# Substitutions in a nanobody designed against a phosphoesterase

The target is a phosphoesterase from Pirellulaceae.

Target sequence: MQVGIVSDTHGQSAFAQAAAYVLESFSVEQVLHCGDIGSTGIVEIFSKWPTHYVFGNTDDAREVLREAIEASGGFCYGTMADFELDGRRIGITHGDDAALLTRMIRSHEYALVCSGHTHQKLARQDGPTLVLNPGALFRATQHTVAIVDLQTMQHEIVGV

Starting nanobody, numbered sequentially along the chain: QVQLQESGGGSVQAGGSLKLSCAASGRLDSRYGMGWFRQAPGQDREFVATILSERTRQYADSVKGRFTISRDNAKNTGYLQMNSLKPEDTAVYYCAAIRRSRDPRLGDADYWGQGTQVTVSS

Modelled complex:
């Protein structure tokens, strides 16, 4: 399964739509959103995929966002996600709680730990865990998304 | 409205296996996953597992690698396969219907079964 990974959209629909076209070109099957969603318009843009959301530190209208995520058929985990997808254990937290992010990474219990918050792309291996920040779709030197193949754990960070 | 009915509880020795079933009286719409919770005497109800979609599952750390959740959509029935059972798995097990927009780890479910007893002896 190919998954698309995005973060820090901050309600910027034009950049989010451009990211959605990139994800379509990689034939992604599901999307992970690492927080700072910003608006229900973002939820609508990613509604064409099963999309997994966490909240970031700037997501204030959480009940409105939760309702939109439900209506879109998406998944809402609050501030921390921990689930199996295609046999891979995935952790997601926005990254504003640095202690939580560190504990998830250092547990070595995840195949993939995704975060955002810093608006800086990052990919590194920490033991068995791929640690990934897809970058941001708002206020970054380059707007980026990530693609991960859950069968191989190969990744790519791609410009929007 | 949806009614949930558990079956398959019982007594087993440590190391044994049980399979729980949860039949829904009506079809749950696509907003709902199916899950399992358990409550031991004098303890709070705790999350065990949920199946959010055919490919998306969650497990409590205490049951990972031992329990497997599944669902047969044609039969409108969820299952919990429990292997390598331990005495600390002794509890009343509740089936639940949980919206995908909610965190099952917080016990936030819309529909609950009546519960089925699982007893694991040493």
């Amino acid at each position: 399964m190919q998954v698309g990974i995005v973060s820090d959209t901050h309600g910027q629909s034009a950049f989010a739509q451009a990211a959605a076209y990139v994800l379509e070109s990689f034939s992604v099957e599901q999307v992970l959103h690492c927080g700072d969603i910003g608006s229900t318009g973002i939820v609508e843009i990613f509604s064409k995929w099963p999309t997994h959301y966490v909240f970031g530190n700037t997501d204030d209208a959480r009940e409105v966002l939760r309702e939109a995520i439900e209506a879109s058929g998406g998944f809402c985990y609050g501030t921390m996600a921990d689930f199996e997808l295609d046999g891979r254990r995935i952790g997601i937290t926005h990254g504003d709680d640095a202690a939580l992010l560190t504990r998830m990474i250092r547990s070595h219990e995840y195949a993939l730990v995704c975060s955002g918050h810093t608006h800086q792309k990052l990919a590194r291996q920490d033991g068995p865990t791929l640690v990934l920040n897809p970058g941001a779709l708002f206020r970054a030197t380059q707007h980026t998304v990530a693609i991960v193949d859950l069968q191989t754990m190969q990744h790519e960070i791609v410009g929007v | 409205q949806v009614q949930l009915q558990e079956s398959g509880g019982g007594s087993v020795q440590a190391g044994g296996s049980l399979k729980l079933s949860c039949a829904a009286s009506g079809r749950l719409d696509s907003r709902y996953g199916m899950g399992w919770f358990r409550q031991a005497p004098g303890q709070d109800r705790e999350f065990v597992a949920t199946i959010l979609s055919e490919r998306t599952r969650q497990y409590a750390d205490s049951v990972k690698g031992r329990f497997t959740i599944s669902r047969d959509n044609a039969k409108n029935t969820g299952y919990l396969q429990m292997n390598s059972l331990k005495p600390e798995d002794t509890a009343v097990y509740y089936c639940a219907a949980i919206r995908r927009s909610r965190d099952p780890r917080l016990g936030d479910a819309d529909y609950w079964g009546q519960g089925t007893q699982v007893t694991v002896s040493s």

All structures and outcomes here are computational predictions about the interface, not measurements.

1. What does T56V do to predicted binding? It improves it. In CDR2, threonine rests against target F83 alone, while valine also reaches target H52 and F75. Trading a hydroxyl for a methyl probably suits this aromatic patch without adding bulk. Although binder S101 loses its hydrogen bond to target E70, this variant becomes the parent sequence, the basis for further substitutions.

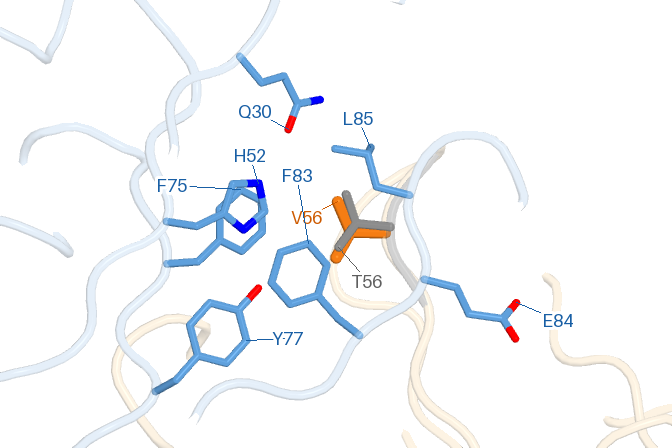
T56V near target H52, F75 and F83, with the old side chain gray, the new one orange and target residues blue. These views use one predicted model apiece and draw its polar contacts as dashes; the text goes by what most predictions agree on, which may be fewer bonds.

2. Is V56L likely to make the binder stickier? No, it is predicted to be far less sticky. Valine nestles against target H52, F75 and F83, but the leucine variant cannot be placed reliably on the target. Leucine is also hydrophobic, so its extra length or different branching may be the problem.

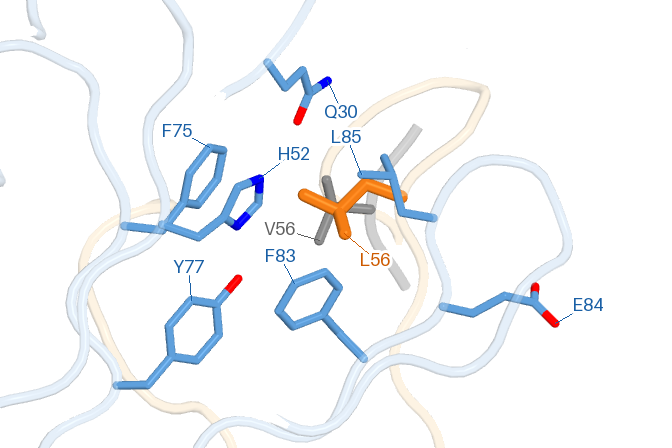
V56L beside target H52, F75 and F83.

3. Does R100F give better affinity than the parent sequence has? No, predicted affinity is poorer. This CDR3 arginine touches target G73 and F75 and hydrogen-bonds to the target backbone at G73 and C76. Phenylalanine keeps only the F75 contact, and its ring apparently cannot make up for the missing bonds.

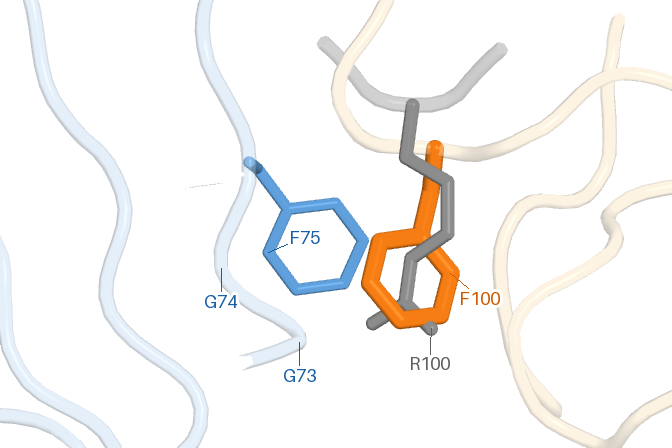
R100F beside target G73, G74 and F75.

4. How does S53Q affect modelled binding? It impairs it. Serine and glutamine both lie against target F75 from CDR2, and binder S101 even regains its hydrogen bond to target E70. The contacts do not explain the decline.

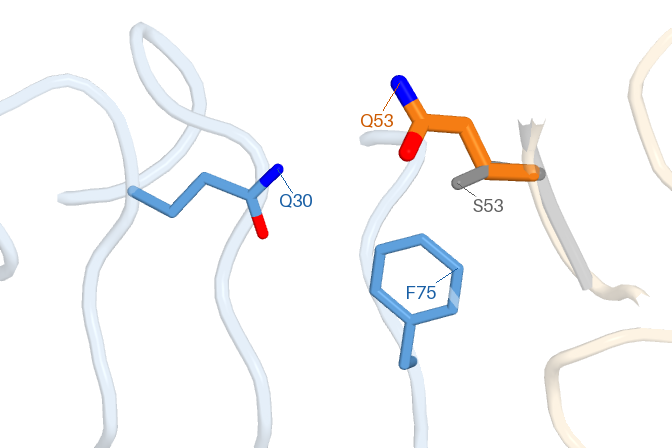
S53Q near target Q30 and F75.

5. Are L52I and S53T together likely to tighten the binder's grip? No, the expected grip is much weaker. In CDR2, leucine meets target F75 and Y77, whereas isoleucine meets only F75; threonine keeps serine's contact with that ring. Losing Y77 may matter, but neither substitution is tested alone.

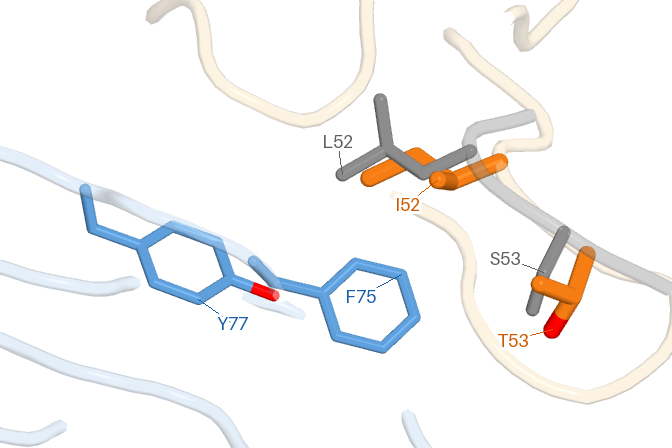
L52I and S53T with target F75 and Y77.

6. Does V56W raise affinity above that of the parent sequence? No, computed affinity is far poorer. No dependable bound arrangement emerges. Tryptophan is probably too bulky for the spot valine occupies among target H52, F75 and F83.

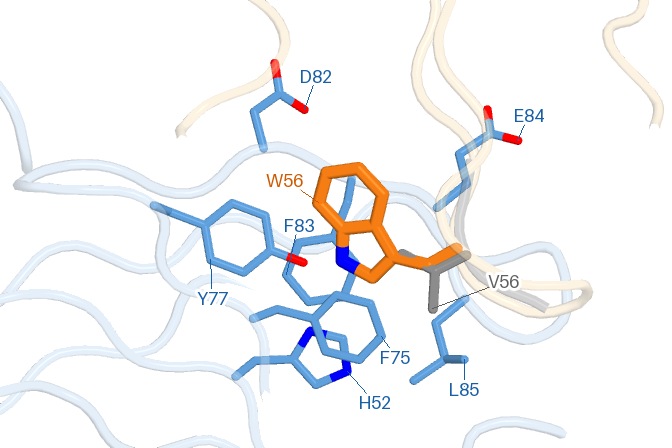
V56W laid onto the parent's pose, near target H52, F75 and F83.

7. What do L52F and V56N do to predicted binding? They impair it severely. The parent's leucine and valine both touch the target's aromatic patch, but this variant has no trustworthy placement. A larger ring at 52, a polar amide at 56, or both could be responsible.

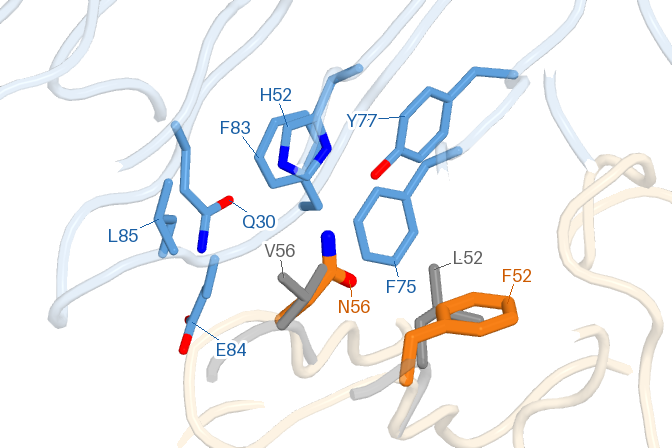
L52F and V56N laid onto the parent's pose, near target H52, F75, Y77 and F83.

8. Are Q58I and R105E likely to make the binder stickier? No, it is modelled as far less sticky, with an uncertain binding position. In the parent, Q58 in CDR2 hydrogen-bonds to the target backbone at D82, and R105 in CDR3 does so at M80. Isoleucine's side chain cannot form such a bond, and glutamate brings negative charge near target D82; either could hurt.

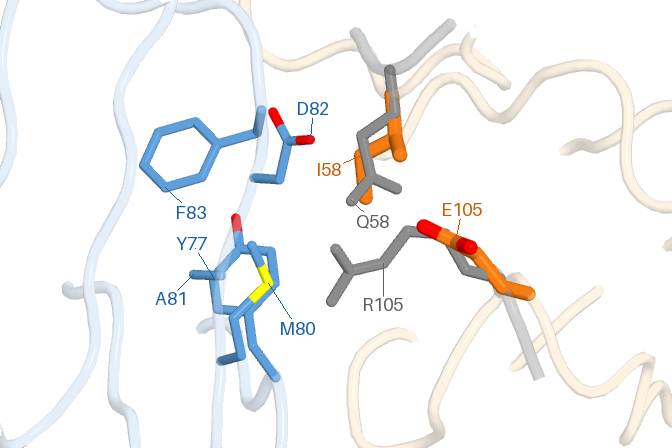
Q58I and R105E near target M80, D82 and F83.

9. Do R100I and D103L improve on the parent sequence's affinity? No, predicted affinity falls sharply. Isoleucine still touches target F75 but loses arginine's bonds to target G73 and C76. Also in CDR3, leucine at 103 only grazes the target, as aspartate does. The pair seems to give up polar contacts for little hydrophobic return.

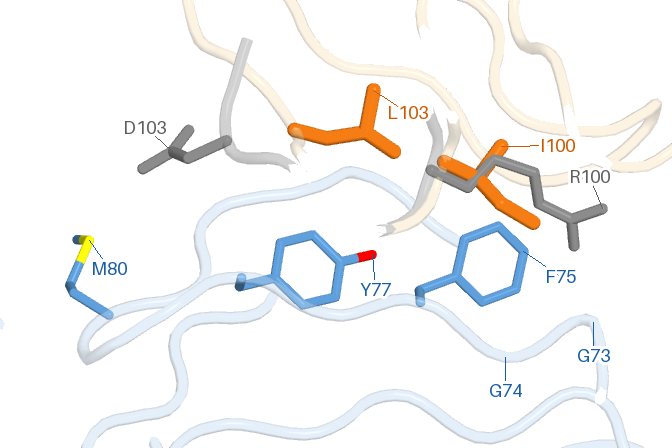
R100I and D103L near target G73, F75 and Y77.

10. How do V56Y and S101Y affect computed binding? They weaken it greatly, leaving no reliable complex to inspect. Large rings replace the valine at the target's aromatic patch and a CDR3 serine beside target helix residues R66 and E70. Crowding is plausible at either site.

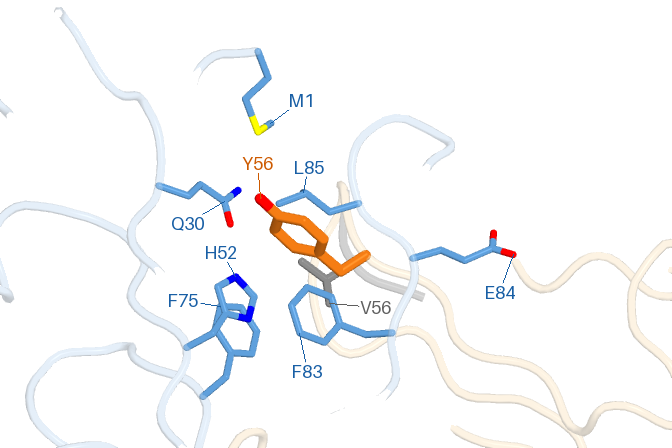
V56Y laid onto the parent's pose, near target H52, F75 and F83.

11. Are V56I and R57Q likely to help the binder hold on? No, the predicted hold is far weaker, and the bound geometry is unresolved. Binder R57 pairs with target E84 through backbone atoms, which glutamine could also supply. Isoleucine's extra carbon may crowd valine's site, though the two effects cannot be separated.

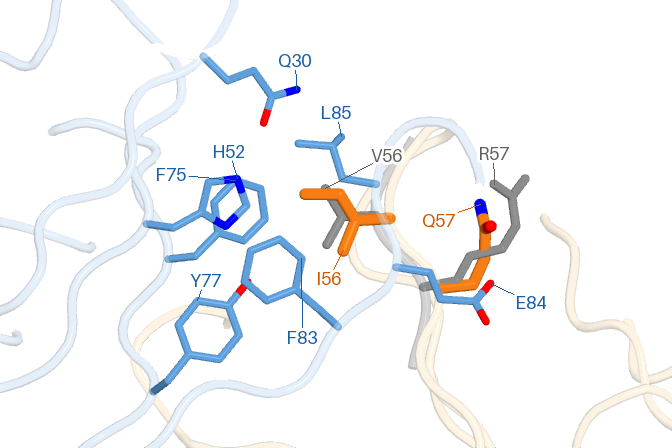
V56I and R57Q laid onto the parent's pose, near target H52, F75, F83 and E84.

12. Does S101M give better affinity than the parent sequence has? No, modelled affinity is much poorer. Methionine leans against target R66 and E70, but serine's backbone hydrogen bond to R66 is gone. Binder R100 also loses its bond to target C76, and binder R102 its salt bridge to target E63, suggesting that the longer side chain displaces the loop.

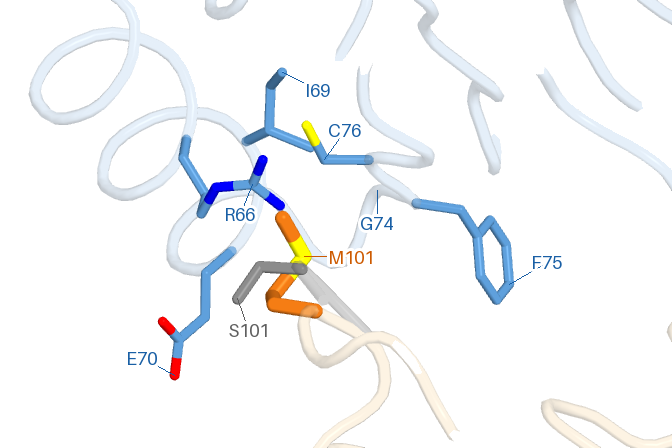
S101M near target R66, E70 and C76.

13. What does R100K do to predicted binding? It improves it. Lysine gives up arginine's contacts with target G73 but stays against target F75 and keeps the backbone bond to target C76. Binder S101 recovers its hydrogen bond to target E70. The slimmer positive side chain may let the loop settle better, and K100 joins V56 in the parent sequence.

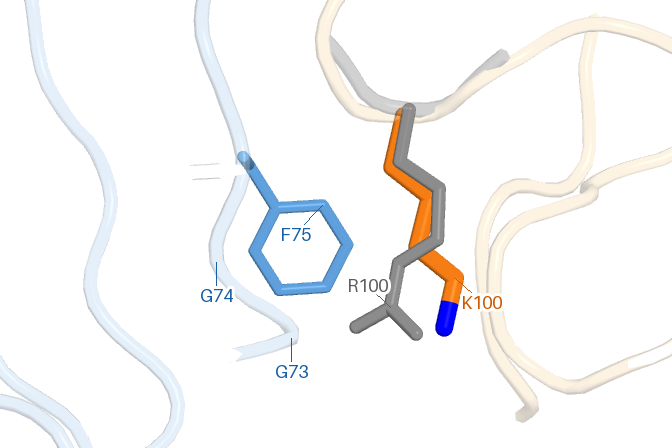
R100K beside target G73, G74 and F75.

14. Are S101Q and R105P likely to make the binder stickier? No, it is expected to be far less sticky. Glutamine trades serine's hydrogen bond with target E70 for one to the target backbone at G74, and reaches target F75 and C76, both of which binder K100 loses. Proline drops arginine's contacts with target M80. Either substitution could be distorting CDR3.

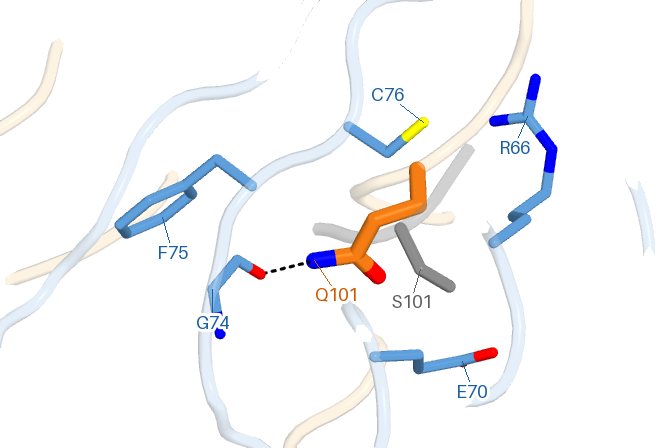
S101Q near target R66, E70, G74, F75 and C76.

15. Does R99T raise affinity above that of the parent sequence? No, computed affinity is poorer. This CDR3 arginine forms a salt bridge with E70 on the target helix, which threonine scarcely reaches. The site appears to favor a long, positively charged side chain.

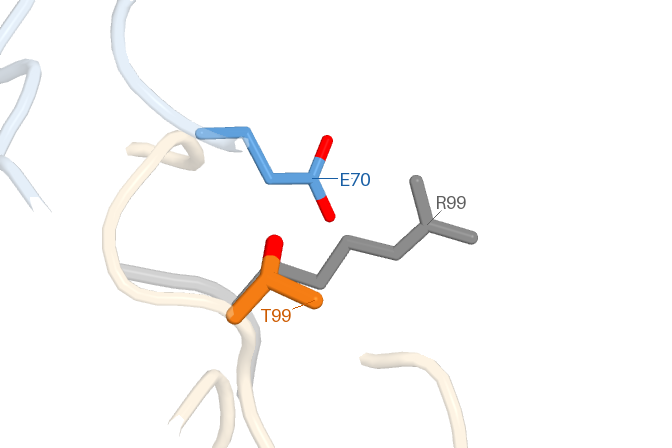
R99T beside target E70.

16. How does K100G affect modelled binding? It impairs it badly. Lysine engages target F75 and C76, while glycine makes no lasting contact, and binder R102 loses its salt bridge to target E63. Even the backbone bond to C76 disappears, so the side chain probably helps position the loop.

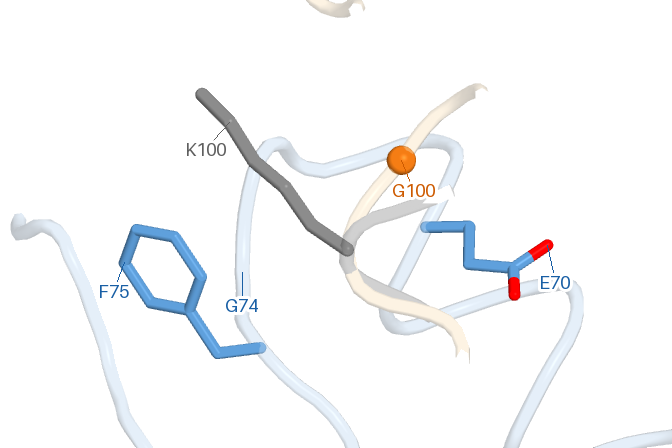
K100G near target E70, G74 and F75.

17. Are S53D and L106G likely to tighten the binder's grip? Yes, the predicted grip is tighter, and both are kept. Before and after, position 53 only brushes target F75, and position 106 in CDR3 has no persistent contact. The gains appear at binder D103, which forms a salt bridge with target R66, pairs backbones with target C76 and rests against target Y77. Meanwhile, binder R55 loses its salt bridge to target D86, and binder R105 its bond to target M80. Glycine may let CDR3 rearrange, but neither substitution can be credited alone.

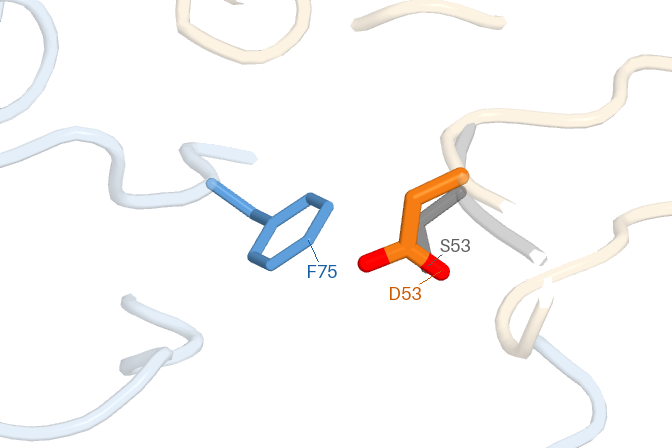
S53D beside target F75.

The best design carries S53D, T56V, R100K and L106G, and its predicted binding is far better than the starting nanobody's, with a confidently modelled interface.

Final sequence: QVQLQESGGGSVQAGGSLKLSCAASGRLDSRYGMGWFRQAPGQDREFVATILDERVRQYADSVKGRFTISRDNAKNTGYLQMNSLKPEDTAVYYCAAIRKSRDPRGGDADYWGQGTQVTVSS

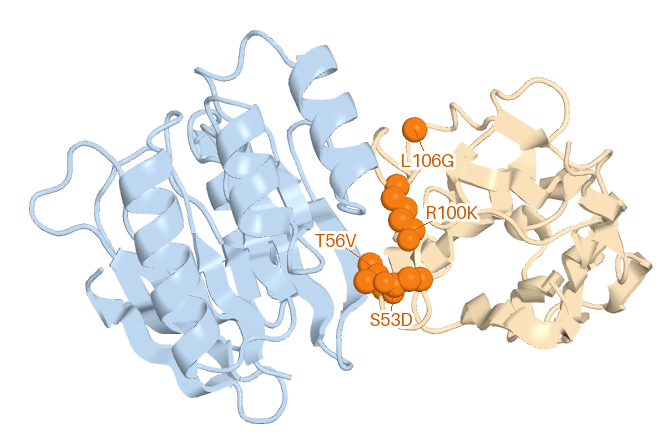
The whole final complex, with the target pale blue, the binder pale orange and side chains that differ from the start as orange spheres.

For this target, the predictions favor compact hydrophobic contact with its aromatic patch: binder V56 against target H52, F75 and F83, and binder L52 against target F75 and Y77. Beside them, binder R57 and Q58 hydrogen-bond to the target strand at E84 and D82.

Along the target helix, the favored design pairs opposite charges: binder R31 and R99 with target E70, binder R102 with target E63, and binder D103 with target R66. Within CDR3, lysine at 100 and a small serine at 101 fare best, with the loop's backbone bonded to target C76. Binder D53 and G106 are supported only as a pair.

The predictions argue against enlarging binder positions 56 or 101, putting a hydrophobic residue or glycine at 100, or giving up the salt bridge at 99. Even beside the target's aromatic rings, they favor a side chain that fits over one that is simply larger and greasier.